Editing a nanobody against a RinA family regulator

The target was a phage transcriptional regulator of the RinA family from Bacillota, or possibly one domain of it. The binding site lay mainly on its helices, with loop residues contributing from both ends of the chain.

Target sequence: MVVLERRIYKKIEYYLYHYHQIRREVEQEKQDIIEAGGRDIVEWGGGVSYHSDPTASKAVKLARPDLIEKEKWLKVIEDTIQHFQGTEKGRLLQKKYFDQLGERHICQELHIERATYYNWRNEIVLYTALLAVQEGLIKV

Starting nanobody: EVQLVESGGGQVETGGSLRLSCQASGSPFSDYIHAWFRQRPGKEREFVATIGYLTGSTTYGSSVKGRFTISRDNAKSTVYLQMNSLKPEDTAVYYCYAQLTSGESWGQGTQVTVSS

In silico complex, binder last:
């Protein structure tokens, strides 16, 4: 049963498929912000109290709407993983989106029918979508 | 297994109000997300409202925001949808949804009809 617009469905699956990549990108961007703040201090004579507060500047840069949005997506997906942890649905989530295996292989490995595969996939996507809606990531 | 039973549907005039209830029964019952969906005649099922189990945070579909309110009474294991300023386009079967650790559950649906 389809209970989401196809556009929303595809957006949720995009973030599930790219979770690890997005996580790495967010971690790198945050590290670059932290290192740039430290480098700025050293390059300008080393005074933390000079003119700007490096802690406050770091906080402003880390509060960027685009970075916060990505972090909310990561949180949504992490909460989804935890919700299904220890279940066969959780194994499907891992195999489909993180290992990127095809439907046929997953059905064989999990010993499930094609109908069960799509029912579980749809449940995972809907749960993730509701979390995303609650975080303001999806306009409905 | 958890069963969701909707009630409070019926016929109402444009501008009127209805309060839908969704009572969860069965055990054990633990943390889950609640939502309302609706299916208008000839349309696919669409999102109406959701309430988060941890924070109680609420979110609404754009077509109902400002007119509908979702709420929860944990003591009664009941989720409500207060529908105000109803319009003919709100005519639909309304479905209660819950996602539990044991799986998802859907209510049977309750008909809401808004007459001109």
């Amino acid at each position: 049963m389809v209970v989401l617009e196809r556009r929303i469905y595809k957006k949720i699956e995009y973030y599930l498929y790219h979770y690890h990549q997005i996580r790495r990108e967010v971690e790198q961007e945050k590290q670059d912000i932290i290192e740039a703040g430290g480098r700025d201090i050293v390059e300008w004579g080393g005074g933390v109290s000079y003119h700007s507060d490096p802690t406050a500047s770091k906080a402003v840069k880390l509060a960027r709407p685009d970075l916060i949005e990505k972090e909310k997506w990561l949180k949504v997906i992490e909460d989804t993983i935890q919700h299904f942890q220890g279940t066969e649905k959780g194994r499907l989530l891992q195999k489909k989106y993180f290992d990127q295996l095809g439907e046929r292989h997953i059905c064989q490995e999990l010993h499930i029918e094609r109908a069960t595969y799509y029912n579980w996939r749809n449940e995972i996507v809907l749960y993730t979508a509701l979390l995303a809606v609650q975080e303001g990531l999806i306009k409905v | 297994e958890v069963q969701l039973v909707e009630s409070g549907g019926g016929q109402v005039e444009t501008g009127g109000s209805l309060r839908l209830s969704c009572q969860a029964s069965g055990s054990p019952f633990s943390d889950y997300i609640h939502a309302w969906f609706r299916q208008r005649p000839g349309k696919e099922r669409e999102f109406v409202a959701t309430i988060g189990y941890l924070t109680g945070s609420t979110t609404y579909g754009s077509s109902v925001k400002g007119r509908f309110t979702i709420s929860r009474d944990n003591a009664k294991s009941t989720v409500y949808l207060q529908m105000n300023s109803l319009k003919p386009e709100d005519t639909a079967v309304y479905y209660c949804y819950a996602q539990l650790t044991s799986g998802e559950s859907w209510g049977q649906g309750t008909q809401v009809t808004v007459s001109s």

All structures and binding effects were computed, and none was measured experimentally. Numbering runs sequentially along each chain, without an antibody scheme. Initially, binder I33, A35, F47 and Y97 surrounded target L130, while binder R45 and W106 rested on target V3. Each candidate was made by editing the template, the best nanobody so far, and was compared with it.

1. The first edit was T to G at position 55, a CDR2 residue with no steady target contact. It was predicted to destabilize the complex, and the starting design remained the template. The candidate could not be placed reliably on the target, so contacts offered no explanation, although glycine may have loosened the loop.

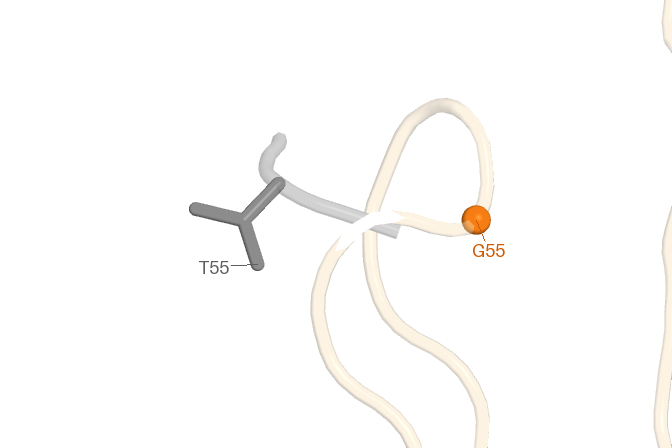
T to G at position 55, overlaid on the template's pose, with the old side chain gray, the new one orange and no target residue (otherwise blue) near enough to draw. These views use one predicted model apiece and draw its polar contacts as dashes; the text goes by what most predictions agree on, which may be fewer bonds.

2. This candidate combined Y to R at position 53, Q to P at position 99 and E to S at position 104. Binder Y53 had no steady partner, Q99 touched target H83, E123 and Y127, and binder E104 lay against target E123. Together the edits were predicted to boost binding greatly, and the candidate became the template. In CDR2, R53 formed a salt bridge with target D79 and a hydrogen bond with target Y127. In CDR3, P99 rested against target H83 and Y127, its backbone bonding to the histidine, while S104 made no steady contact. Pairing opposite charges, relieving repulsion between glutamates and stiffening CDR3 could each have contributed.

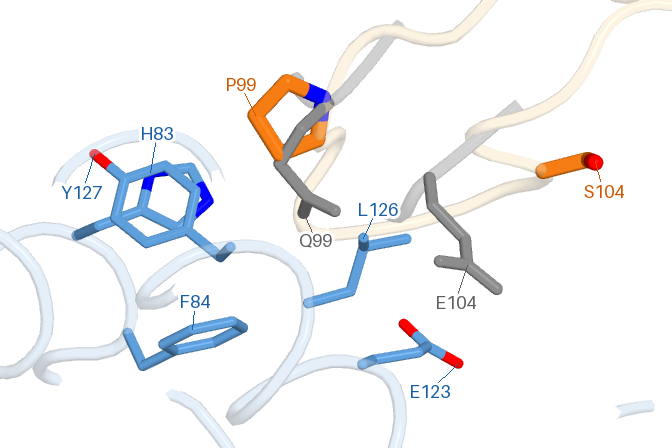
Q to P at position 99 and E to S at position 104, with target H83, E123 and Y127.

3. In CDR3, L to G at position 100 accompanied T to P at position 101. The leucine had no steady contact, and the threonine grazed target H83. By the model, this candidate was less likely to bind. Binder P101 settled against target H83, but binder P99 lost its packing and backbone bond there, which suggested an unfavorable shift of the loop.

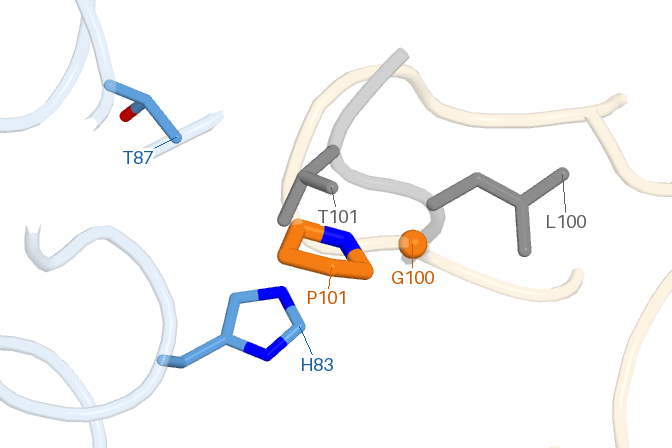
L to G at position 100 and T to P at position 101, with target H83 and T87.

4. The edits were I to L at position 33, T to F at position 50 and R to N at position 53. Binder I33 had touched target L130 and Q134, binder T50 the same glutamine, and binder R53 target D79 and Y127. The combination was predicted to diminish binding. Both new hydrophobic side chains reached target L130, but binder A35 and F47 lost contact with it, and the salt bridge disappeared. Crowding by phenylalanine or loss of the charge may have been responsible.

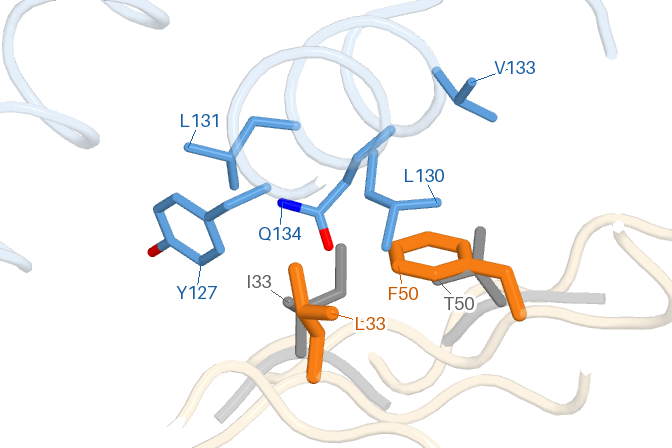
I to L at position 33 and T to F at position 50, with target Y127, L130 and Q134.

5. Next came R to P at position 53, L to S at position 54 and P to Q at position 99. The arginine had engaged target D79 and Y127, the leucine nothing steadily, and the proline target H83 and Y127. A large destabilization of the complex was predicted. Neither new CDR2 residue held a contact, while binder Q99 met target Y127 and L130. Losing both the salt bridge and the hold on target H83 was a plausible cause.

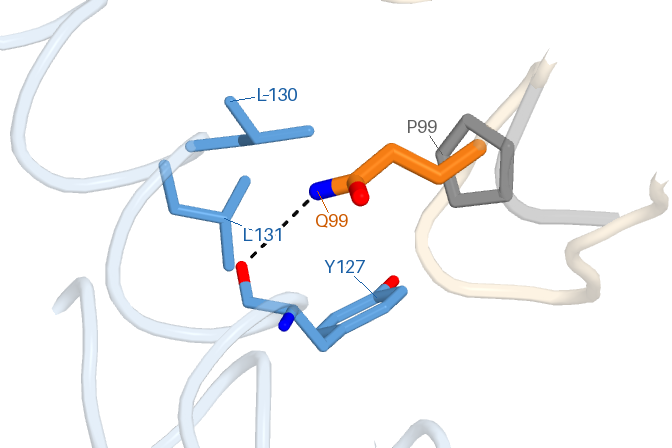
P to Q at position 99, with the template overlaid on the new pose near target Y127, L130 and L131.

6. This candidate carried R to K at position 53, T to Y at position 59 and P to V at position 99. The old residues had contacted target D79 and Y127, V133 and Q134, and H83 and Y127, respectively. The model found it much less likely to bind. Lysine, although positive, only brushed target D79, perhaps lacking arginine's reach. Binder Y59 and V99 preserved the packing but lost the hydrogen bonds at their positions, which may have added to the cost.

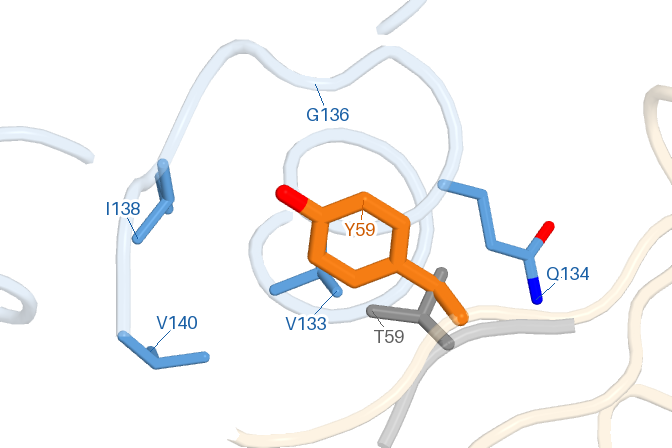
T to Y at position 59, with target V133, Q134 and V140.

7. D to S at position 31 and G to D at position 103 altered two residues without steady target contacts. Predicted binding was essentially unchanged, and the template was retained. Binder T101 gained a backbone bond to target K89, but neither new residue engaged the target, which probably explained why moving the charge mattered little.

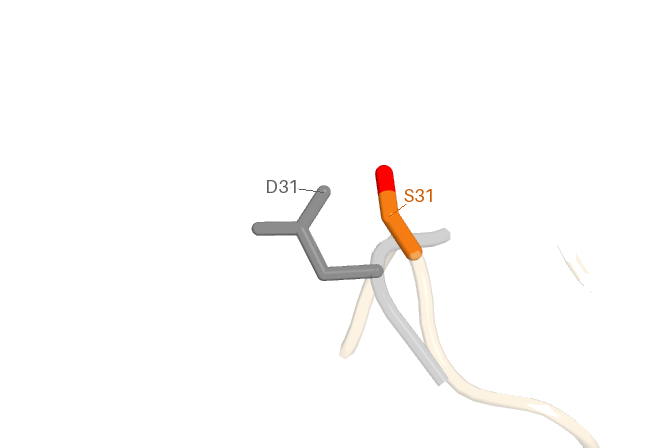
D to S at position 31, with no target residue near enough to draw.

8. L to G at position 100 was then made alone, removing a side chain with no steady partner. The edit was predicted to diminish binding. Glycine only skimmed target H83 and K89, and as in candidate 3, binder P99 and S57 lost their backbone bonds to target H83 and Q134, respectively. Leucine may therefore have helped indirectly, by maintaining the shape of CDR3.

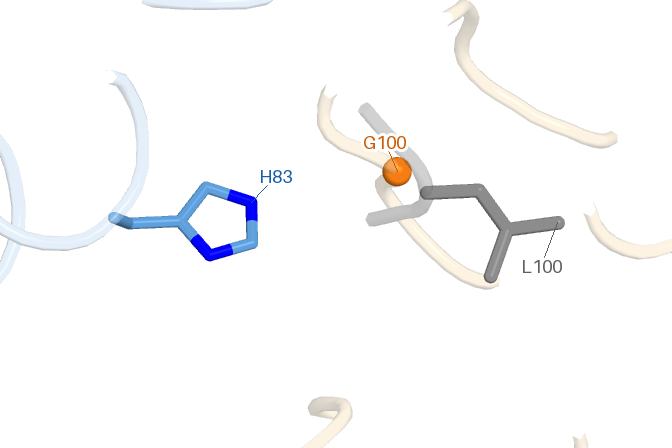
L to G at position 100, with target H83.

9. The edits were T to Y at position 50, T to A at position 58 and Y to R at position 97. Both threonines had touched target Q134, the second only faintly, and the tyrosine had covered target L126 and L130. This set was predicted to destabilize the complex severely. No reliable pose emerged, but a charge beside two leucines and a bulky ring at position 50 were both plausible liabilities.

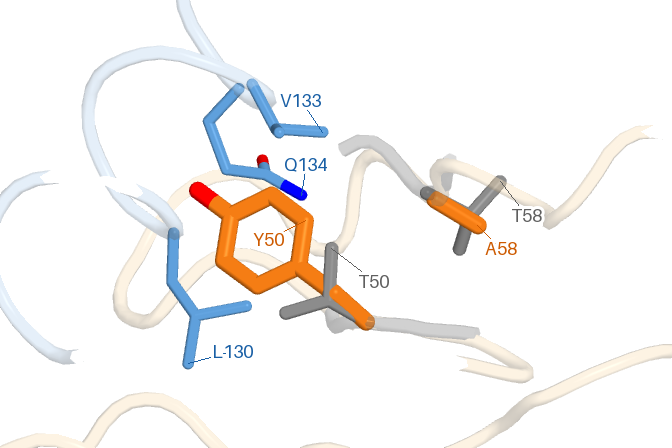
T to Y at position 50 and T to A at position 58, overlaid on the template's pose near target L130, V133 and Q134.

10. I to D at position 51 was paired with R to N at position 53. The isoleucine had grazed target Q134, and the arginine had bonded to target D79 and Y127. Binding was predicted to diminish sharply. Binder D51 made a backbone bond to target Q134, but binder N53 found no steady partner. The lost salt bridge probably mattered, and aspartate in place of a hydrophobic residue may also have disturbed the nanobody's own packing.

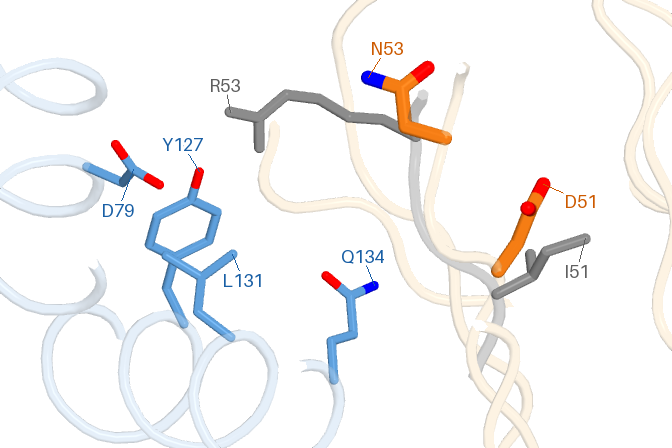
I to D at position 51 and R to N at position 53, with target D79, Y127 and Q134.

11. L to S at position 54 was made alone, at a CDR2 site lacking steady target contact. It was predicted to stabilize the complex and entered the template. Serine made no steady contact either, so the contacts did not explain the gain. The loss in candidate 5, which included this edit, thus probably came from its other edits.

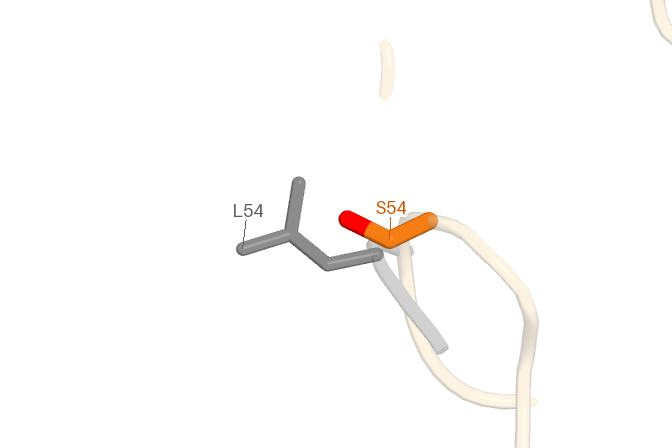
L to S at position 54, with no target residue near enough to draw.

12. This candidate joined T to V at position 50 with T to L at position 101. Binder T50 had rested on target Q134, while binder T101 had no steady contact in this template. The candidate was more likely to bind, by the model, and became the template. Valine, similar to threonine in size but nonpolar, touched target L130 as well as Q134, and leucine lay across target H83, F84 and T87. Broader hydrophobic packing was the likely reason, though neither edit was tested alone.

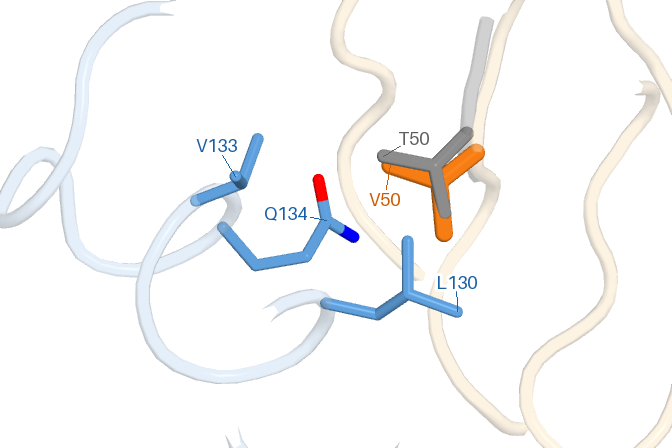
T to V at position 50, with target L130, V133 and Q134.

13. I to L at position 51 replaced a residue that only brushed target Q134. The model predicted no appreciable change in binding, and the template kept isoleucine. Leucine made the same marginal contact, and the two isomers apparently served about equally well.

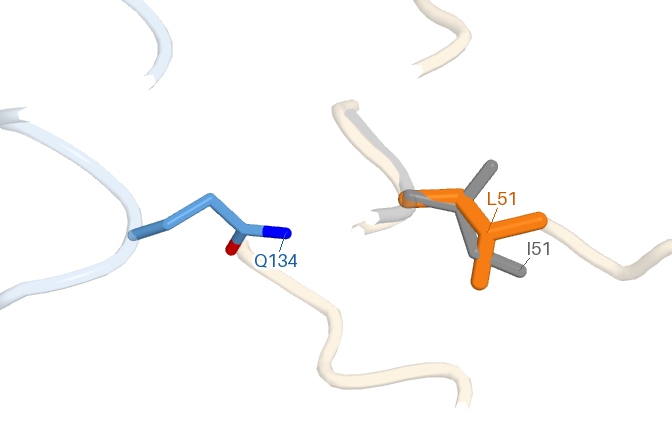
I to L at position 51, with target Q134.

14. The edits were I to M at position 33, S to Y at position 57 and P to H at position 99. The isoleucine had touched target Y127, L130 and L131, the serine had bonded twice to target Q134, and the proline had met target H83 and Y127. These edits were predicted to diminish binding greatly. Methionine kept the same partners, tyrosine retained the backbone bond but lost the other, and histidine reached additionally to target F84 and E123. Binder Y32 and L101 lost their packing against target H83, suggesting that the added bulk displaced useful neighbors.

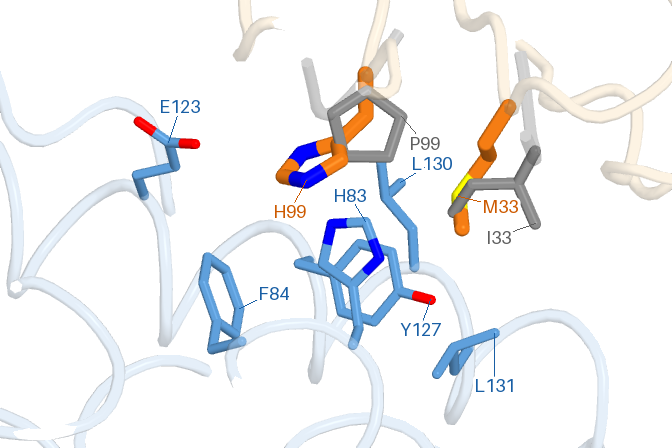
P to H at position 99 and I to M at position 33, with target H83, F84, Y127 and L130.

15. D to S at position 31 came with V to T at position 50 and L to G at position 101. The aspartate had no steady partner, the valine touched target L130 and Q134, and the leucine covered target H83, F84 and T87. The complex was predicted to be strongly destabilized. Binder T50 and G101 made only glancing contacts, and new backbone bonds from CDR3 to target K89 apparently could not replace the lost packing.

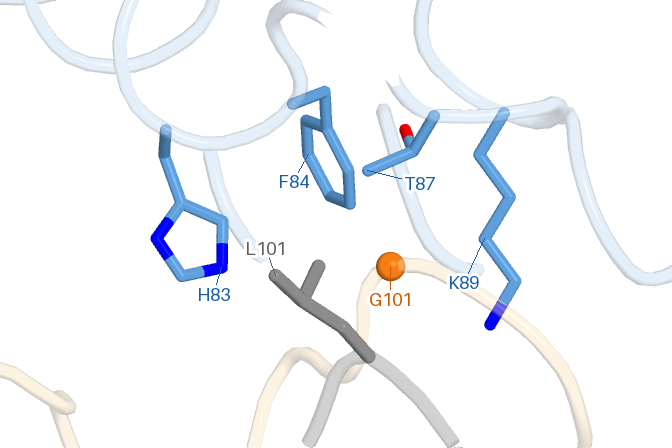
L to G at position 101, with target H83, F84, T87 and K89.

16. This candidate introduced S to T at position 57, P to R at position 99 and L to N at position 101. The serine had bonded to target Q134, while the proline and leucine together covered target H83, F84, T87 and Y127. By the model, binding became far less likely. Without a dependable pose the cause was uncertain, though polar side chains may have suited this largely aromatic patch poorly.

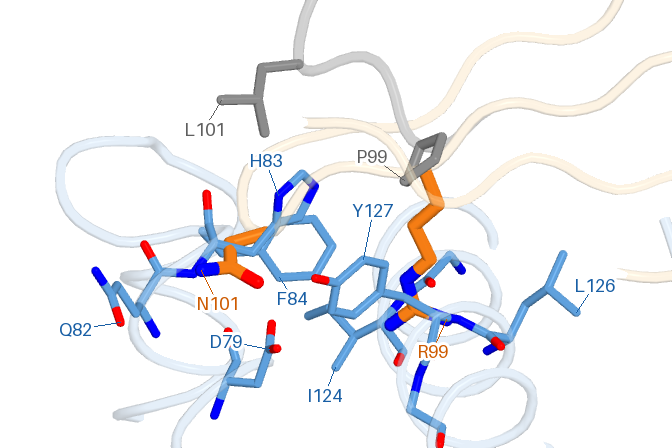
P to R at position 99 and L to N at position 101, overlaid on the template's pose near target H83, F84 and Y127.

17. The same residues, with the same contacts, underwent S to V at position 57, P to N at position 99 and L to S at position 101. The edits were predicted to diminish binding substantially. Valine kept only the backbone bond to target Q134, asparagine touched target H83 and Y127 without proline's backbone bond, and serine made no steady contact. Fewer hydrogen bonds at these positions and less nonpolar cover may both have contributed.

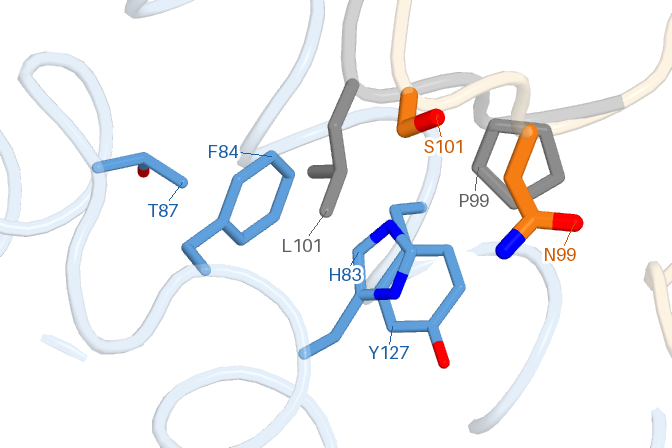
P to N at position 99 and L to S at position 101, with target H83, F84, T87 and Y127.

18. T to R at position 59 was combined with Y to E at position 97. The threonine had contacted target V133 and Q134, and the tyrosine target L126 and L130. The pair was predicted to destabilize the complex greatly. No trustworthy pose was obtained, but as in candidate 9, a charge facing the target's leucines may have been costly to bury.

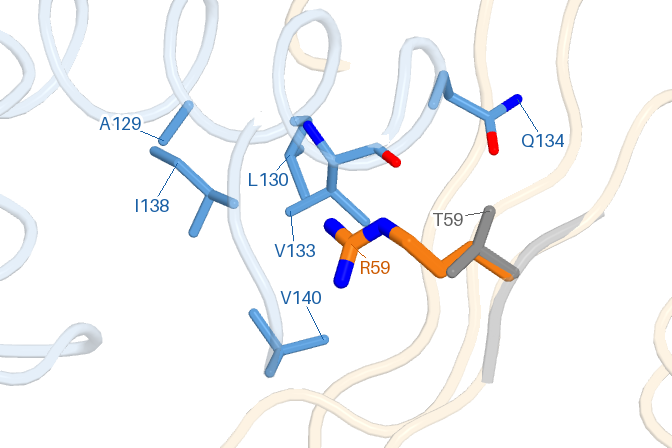
T to R at position 59, overlaid on the template's pose near target V133, Q134 and V140.

Candidate 12 was the best design overall, with a confidently modelled interface and much stronger predicted binding than the starting nanobody. It carried V50, R53, S54, P99, L101 and S104.

Final nanobody: EVQLVESGGGQVETGGSLRLSCQASGSPFSDYIHAWFRQRPGKEREFVAVIGRSTGSTTYGSSVKGRFTISRDNAKSTVYLQMNSLKPEDTAVYYCYAPLLSGSSWGQGTQVTVSS

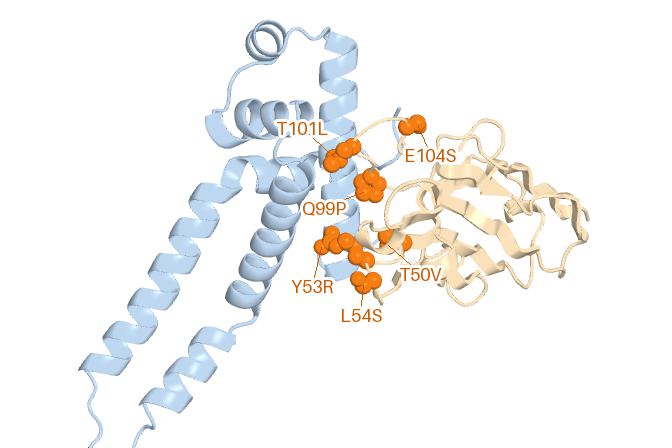
The final complex, with the target pale blue, the nanobody pale orange and side chains that differ from the start as orange spheres.

The predictions favored a binder that covered the target's hydrophobic surface around V3, L126 and L130 with nonpolar or aromatic side chains, here binder I33, F37, F47, V50, Y97 and W106. Beside this core, they favored a compact proline at position 99 and a leucine at position 101 against the patch around target H83. The preferred polar contacts were an arginine at position 53 reaching target D79, and small hydroxyl side chains at positions 57 and 59 bonding to target Q134. Away from direct contact, serine was preferred to leucine at position 54.

The predictions disfavored glycine at positions 55 and 100. Less certainly, because these edits came in groups, they also argued against a charge at position 97, an aromatic ring at position 50, an acidic residue beside target E123, and replacing binder R53, P99 or L101.